# Designing a minibinder against an HTH gntR-type domain-containing protein

The target is a bacterial HTH gntR-type domain-containing protein.

Target sequence: MAWTLDSDRPIFLQIVERIQTDIVSGRYQPGDKLPSVRDLAAEASVNPNTMQKAFAELERTGLVYSRRTSGRFITEDCHMIEQLKTSLATKKMEEFLAQMRQLGFQNDEILSLMNQTMKGEKQ

Starting binder sequence: SQEEENEAEKERLLAEYDALEEINERIFKEIEELQEEMEANGSSAESQAILNALIALNYTVLDKLDEVEDKYEALEQ

This is the structural model for those sequences.
């Protein structure tokens, strides 16, 4: 899947978010080996130091670990992955609700509109 | 024996990996410091040339790290 990077936010954070999404969606499984820094930087069309910064952040948060000479791997802590999934979903919901409130919608109106939209999608 | 030769080679590869990682960390830090300086004080033809050289060196060191990892993995079979 092609990488889409937005110039108005730090590139390394978008790389972190993409890999987080790949982990929670199961595109990367627990214990999977990540591509090398060089290979993933080429795939994303970013300089290696930007990819290295993203990897350092993923390691700092415990989602990725390194094994000397073997590369970097997705955490095997499935509990952490489930917590990440919930956290990402909560953040998106908060952003959505904030935007709806900015448009002047009340809670009951938001729920009604969401329900209608979800019924239309099933069709 | 072949096992003894493989273990000696693994030891050489581990030492090489450690040295390359140290160099890589220094390059990474130098790039970040230069980029911060260029943001604060503006860039010049000279600072851009140094940055490009560091980025090229970064690629070279990462290629060597990948090569060492591949050689080590091959000995693990």
């Amino acid at each position: 899947m092609a990488w889409t990077l937005d110039s108005d936010r730090p590139i390394f954070l978008q790389i972190v978010e993409r890999i987080q999404t790949d982990i929670v969606s199961g595109r990367y499984q627990p214990g999977d080996k990540l591509p090398s820094v060089r290979d993933l930087a080429a795939e994303a069309s970013v300089n290696p130091n930007t990819m290295q910064k993203a990897f350092a952040e993923l390691e700092r948060t415990g989602l990725v670990y390194s094994r000397r000479t073997s590369g970097r791997f997705i955490t095997e802590d499935c509990h952490m992955i489930e917590q990440l999934k919930t956290s990402l979903a909560t953040k998106k919901m908060e952003e959505f609700l904030a935007q709806m409130r900015q448009l002047g919608f009340q809670n009951d109106e938001i729920l009604s509109l969401m329900n209608q939209t979800m019924k239309g999608e099933k069709q | 024996s072949q096992e003894e030769e493989n273990e000696a080679e693994k030891e050489r590869l581990l030492a090489e990996y450690d040295a390359l990682e140290e160099i890589n960390e220094r390059i990474f830090k130098e790039i970040e410091e230069l980029q911060e300086e260029m943001e604060a004080n503006g860039s010049s033809a000279e600072s851009q040339a140094i940055l490009n050289a560091l980025i090229a060196l970064n690629y070279t060191v990462l290629d060597k790290l990948d090569e060492v990892e591949d050689k080590y993995e091959a000995l693990e079979q």

All structures and effects on binding described here are computed, not measured.

## Polar contacts along both helices

Design 1, the E32K variant of the binder, is predicted to engage the target less strongly than its parent, the starting sequence. On binder helix 1, E32 forms a salt bridge with target K53, whereas K32 finds no lasting partner. A positive charge is probably unwelcome so near the target's lysine, and E32 is kept.

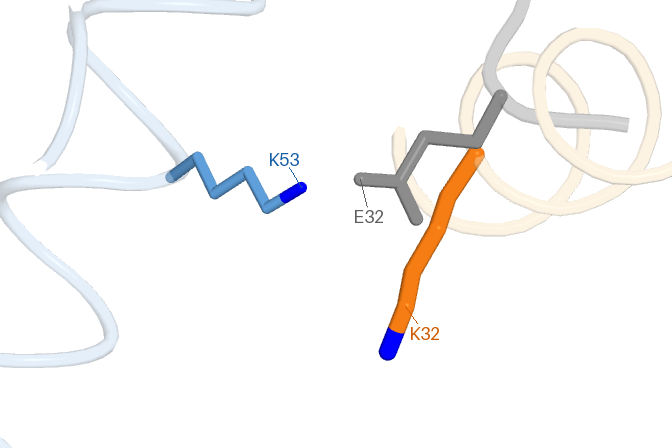
E32K beside target K53, with the old side chain in gray, the new one in orange and the target's residue in blue. Only one of the repeated predictions is pictured each time, with dashes for its possible hydrogen bonds; the text follows the consensus of the predictions, so the two can differ.

In design 2, E69Q does not appreciably alter predicted binding. E69, on helix 2, rests against target T69. Glutamine keeps that contact and also meets target S70, hydrogen bonding to its backbone. The two side chains have similar reach, and the negative charge seems dispensable. The parent, always the best design so far, is unchanged.

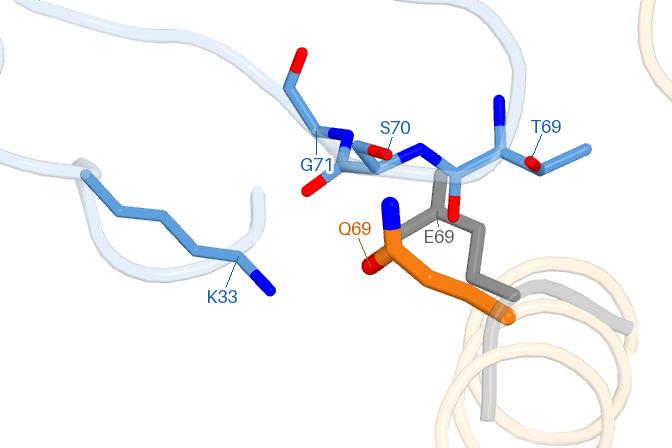
E69Q with target K33, T69, S70 and G71.

Design 3 examines L14E, and predicted binding is enhanced by it. The leucine on helix 1 lies against target R68, while glutamate touches both R68 and T69 and forms a salt bridge with the arginine. A polar side chain may simply suit these polar neighbors better than a hydrocarbon does, so the bridge need not be the cause. This design becomes the parent.

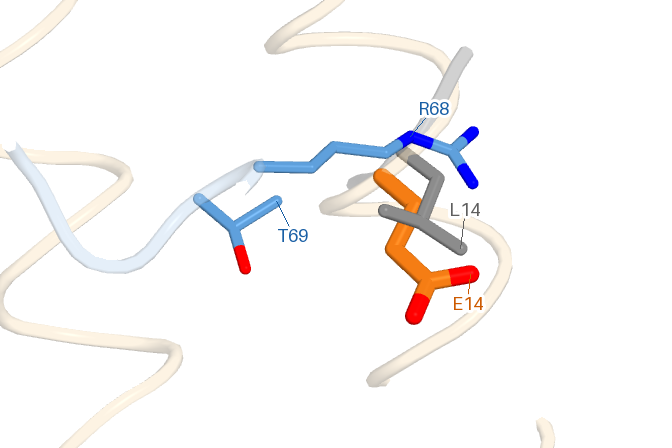
L14E with target R68 and T69.

Design 4, D18S, is a predicted regression from the new parent. One helical turn from position 14, binder D18 also forms a salt bridge with target R68. Serine can still hydrogen bond to the arginine, but a short, neutral hydroxyl appears to be a poor substitute for a carboxylate here. D18 stays.

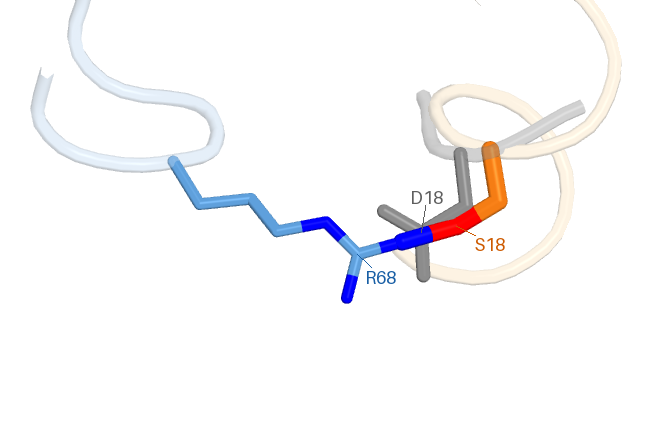
D18S beside target R68.

## The middle and end of helix 2

When L62V is introduced into the parent in design 5, modelled binding is greatly weakened. Binder L62 nestles against target V37, R38 and P48. Valine retains R38 and P48 but no longer reaches V37. Being shorter and branched close to the backbone, it probably leaves this largely nonpolar patch underfilled, and it is also less suited to a helix. Leucine is retained.

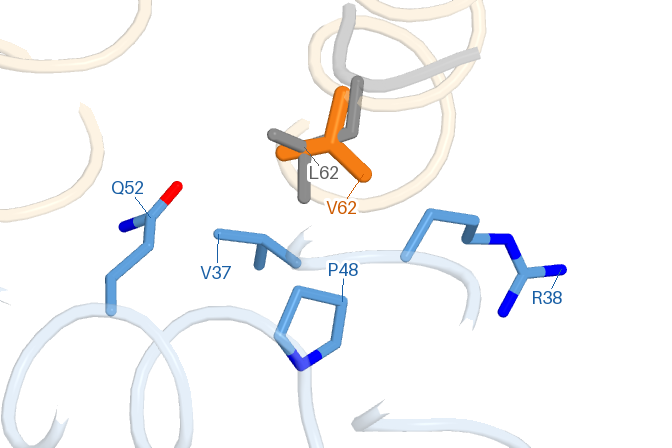
L62V with target V37, R38, P48 and Q52.

In design 6, A74P appears inconsequential for predicted binding. Neither residue makes steady contact with the target. Proline usually disrupts a helix, but so near the binder's C terminus any distortion may leave the interface undisturbed. The swap is not carried forward.

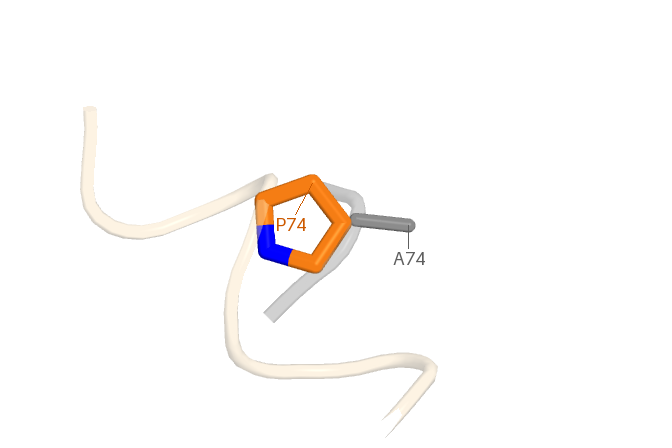
A74P, with no target residue near enough to be drawn.

Design 7, the Y72F variant, is expected to engage the target about as strongly as the parent does. Either aromatic ring lies against target T69, which suggests that the tyrosine hydroxyl adds little. Whether the ring itself matters is not tested. The parent keeps Y72.

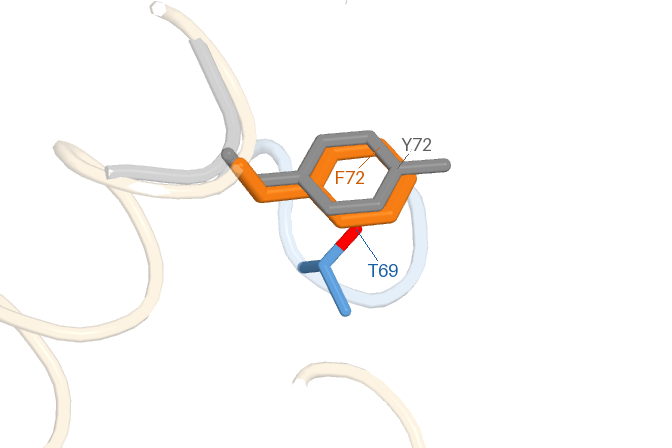
Y72F beside target T69.

## Near the target's lysines

In design 8, E32K, now made alongside E14, again reduces predicted binding. In this parent, binder E32 only grazes target K53, and K32 again has no stable contact. A broken salt bridge is therefore an incomplete explanation, while an unfavorable positive charge near K53 would fit both results. The swap is discarded.

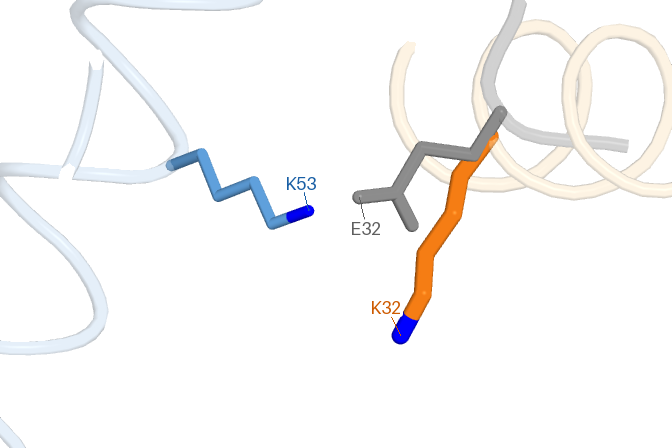
E32K in the binder carrying L14E, beside target K53.

Design 9 tests E69D, which diminishes computed binding. Binder E69 lightly brushes target K33, T69, S70 and G71, whereas aspartate sits against S70 and forms a salt bridge with K33. These contacts look like a gain and do not explain the loss. Since glutamine is tolerated, length may matter more than charge at this position. E69 remains.

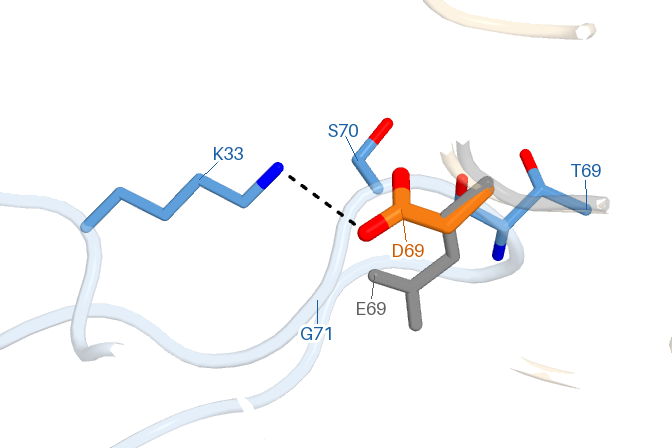
E69D with target K33, T69, S70 and G71.

## Around target P48, N49 and Q52

Design 10, L62Y, is a predicted step back from the parent. Tyrosine preserves leucine's contacts with target V37, R38 and P48 and extends to hydrogen bond with Q52. Elsewhere, binder Y59 gains a hydrogen bond to target N47, but binder N24 loses its own to Q52. The bulky ring may force adjustments that cost more than the new bonds return, and leucine stays.

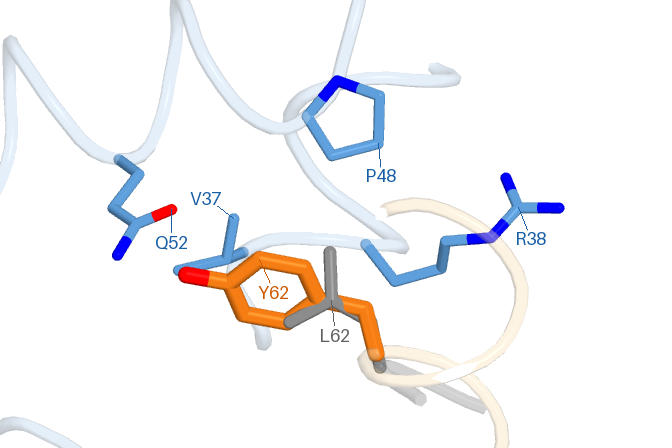
L62Y with target V37, R38, P48 and Q52.

When I31E is introduced in design 11, predicted binding is left essentially unchanged. From helix 1, both isoleucine and glutamate lean on target N49, although binder I55 loses its contact with target N47 after the swap. Position 31 does not seem to require a hydrophobic side chain. The parent stands.

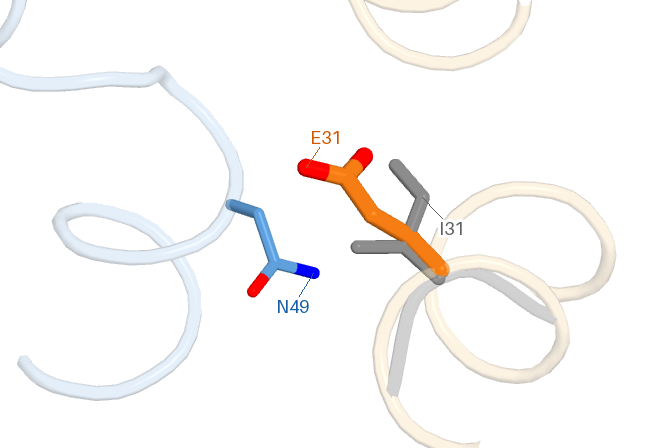
I31E beside target N49.

In design 12, N58M appears highly beneficial to predicted binding. On helix 2, N58 only skims target P48, N49 and Q52. Methionine settles against all of them, and binder I55 gains a contact with P48. The longer, flexible, nonpolar side chain probably fills space that asparagine leaves open, covering the proline ring and the carbon portions of the nearby polar residues. This design, carrying L14E and N58M, becomes the parent.

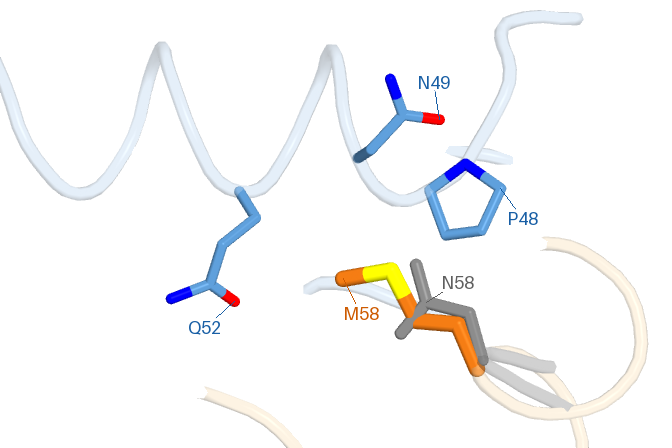
N58M with target P48, N49 and Q52.

## Charged side chains on the binder's surface

Design 13, the K29N variant, is computed to engage the target about as strongly as this parent. Neither lysine nor asparagine at this helix 1 position holds a contact with the target. Nearby, binder E32 comes to rest against target K53, with no evident benefit. K29 is kept.

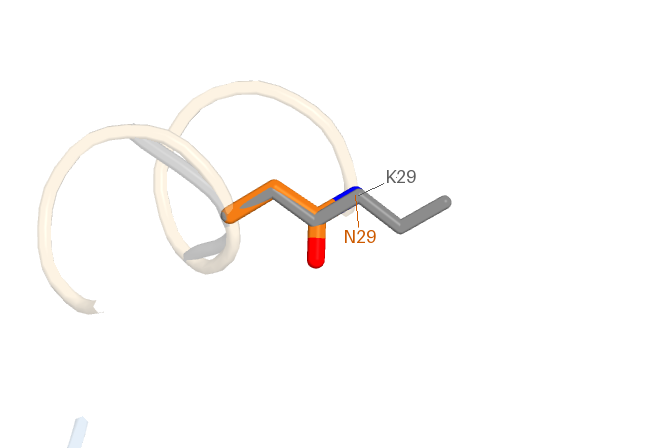
K29N, with no target residue close enough to show.

In design 14, E73A makes no real difference to modelled binding. E73, near the end of helix 2, forms a salt bridge with target K33, and alanine offers no contact in its place. Ion pairs exposed to water often contribute little, which may be the case here. The parent retains E73.

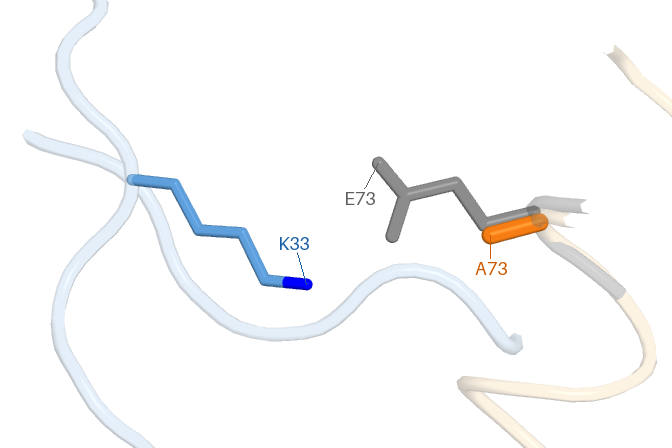
E73A beside target K33.

## Facing target R38

Design 15 examines L62E, and predicted binding is sharply diminished. Where leucine fits against target V37, R38 and P48, the glutamate variant cannot be placed reliably on the target at all, so its contacts are unknown. Although R38 could in principle pair with an acid, burying a charge against valine and proline is probably too costly. The swap is dropped.

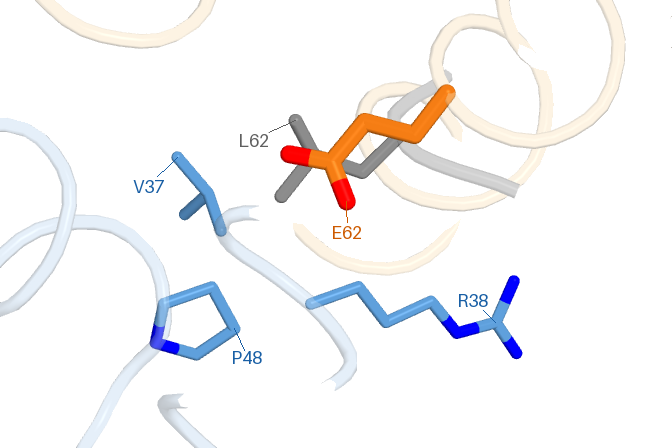
L62E with target V37, R38 and P48.

Design 16, Y59V, amounts to no predicted change from the parent. On helix 2, valine touches target R38 and P48 as tyrosine does, and binder E69 picks up a contact with target T69. The large ring seems unnecessary, so valine serves here although it falls short one turn away at position 62. With nothing gained, Y59 stays.

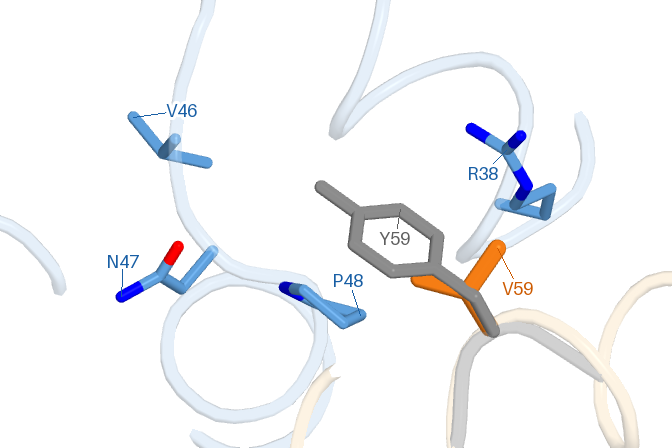
Y59V with target R38, V46, N47 and P48.

## The target loop at R68 and T69

When E14D is introduced in design 17, computed binding stays about the same. In this parent, binder E14 lies against target R68 and T69 without a salt bridge. Aspartate touches R68, forms a salt bridge with it and hydrogen bonds to T69, while binder Y17 gains a hydrogen bond to the R68 backbone. These polar bonds may do little more than replace bonds to water. E14 is retained.

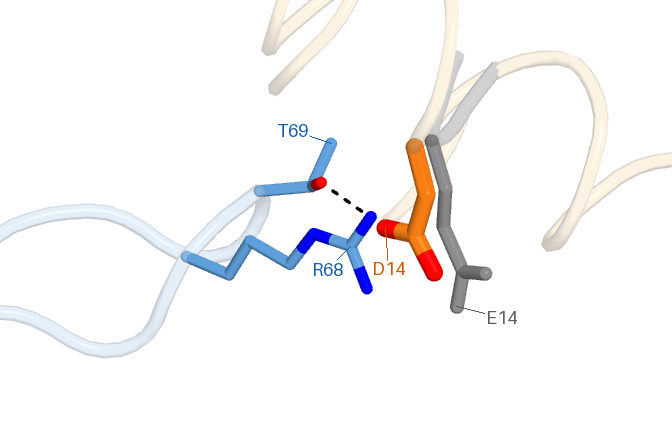
E14D with target R68 and T69.

In design 18, E14K appears to have little consequence for predicted binding. Lysine keeps glutamate's contacts with target R68 and T69, despite bringing a like charge close to the arginine. That even a charge reversal is tolerated suggests the earlier gain from L14E owes more to replacing leucine with a polar residue than to ion pairing. The parent is unchanged.

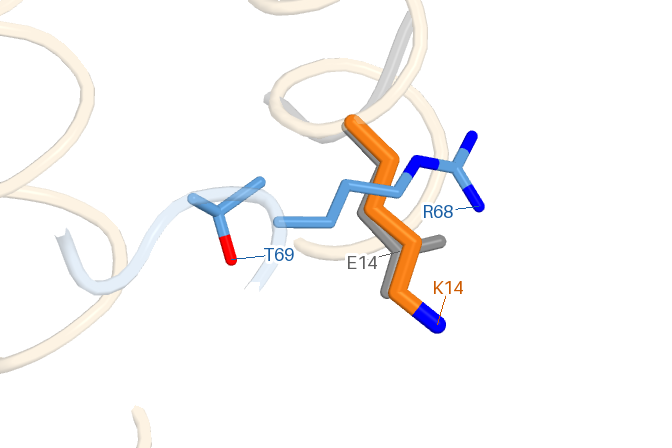
E14K with target R68 and T69.

## What the target wants from a binder

The best binder overall is design 12, which carries L14E and N58M. It is predicted to bind far better than the starting sequence, and its interface is modelled with confidence.

Final binder sequence: SQEEENEAEKERLEAEYDALEEINERIFKEIEELQEEMEANGSSAESQAILNALIALMYTVLDKLDEVEDKYEALEQ

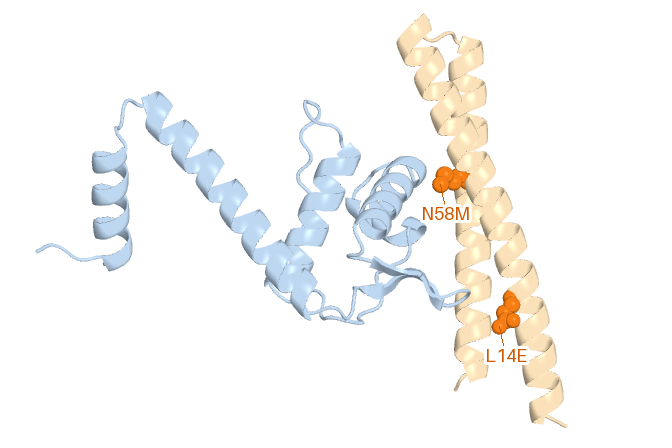
The final complex, with the target in pale blue, the binder in pale orange and the side chains from L14E and N58M as orange spheres.

Above all, the predictions favor well-fitted nonpolar side chains on helix 2, around target P48. Methionine at binder position 58 covers target P48, N49 and Q52, and leucine at position 62 spans V37, R38 and P48. Position 62 is demanding: a larger aromatic residue does worse, and a shorter or acidic one does far worse.

On helix 1, the predictions favor aspartate at position 18 opposite target R68, glutamate over lysine at position 32 near target K53, and a polar residue at position 14, where either charge serves. At binder position 69, they favor the reach of glutamate or glutamine over aspartate. Binder positions 29, 31, 59, 72, 73 and 74 each tolerate the one swap tried.

The changes to avoid, by these predictions, are disturbing the leucine fit at 62, trading the acid at 18 for serine, placing a positive charge at 32 and shortening the side chain at 69. An extra hydrogen bond or salt bridge is not by itself a sign of better predicted binding, and the largest gain comes with closer packing against the target.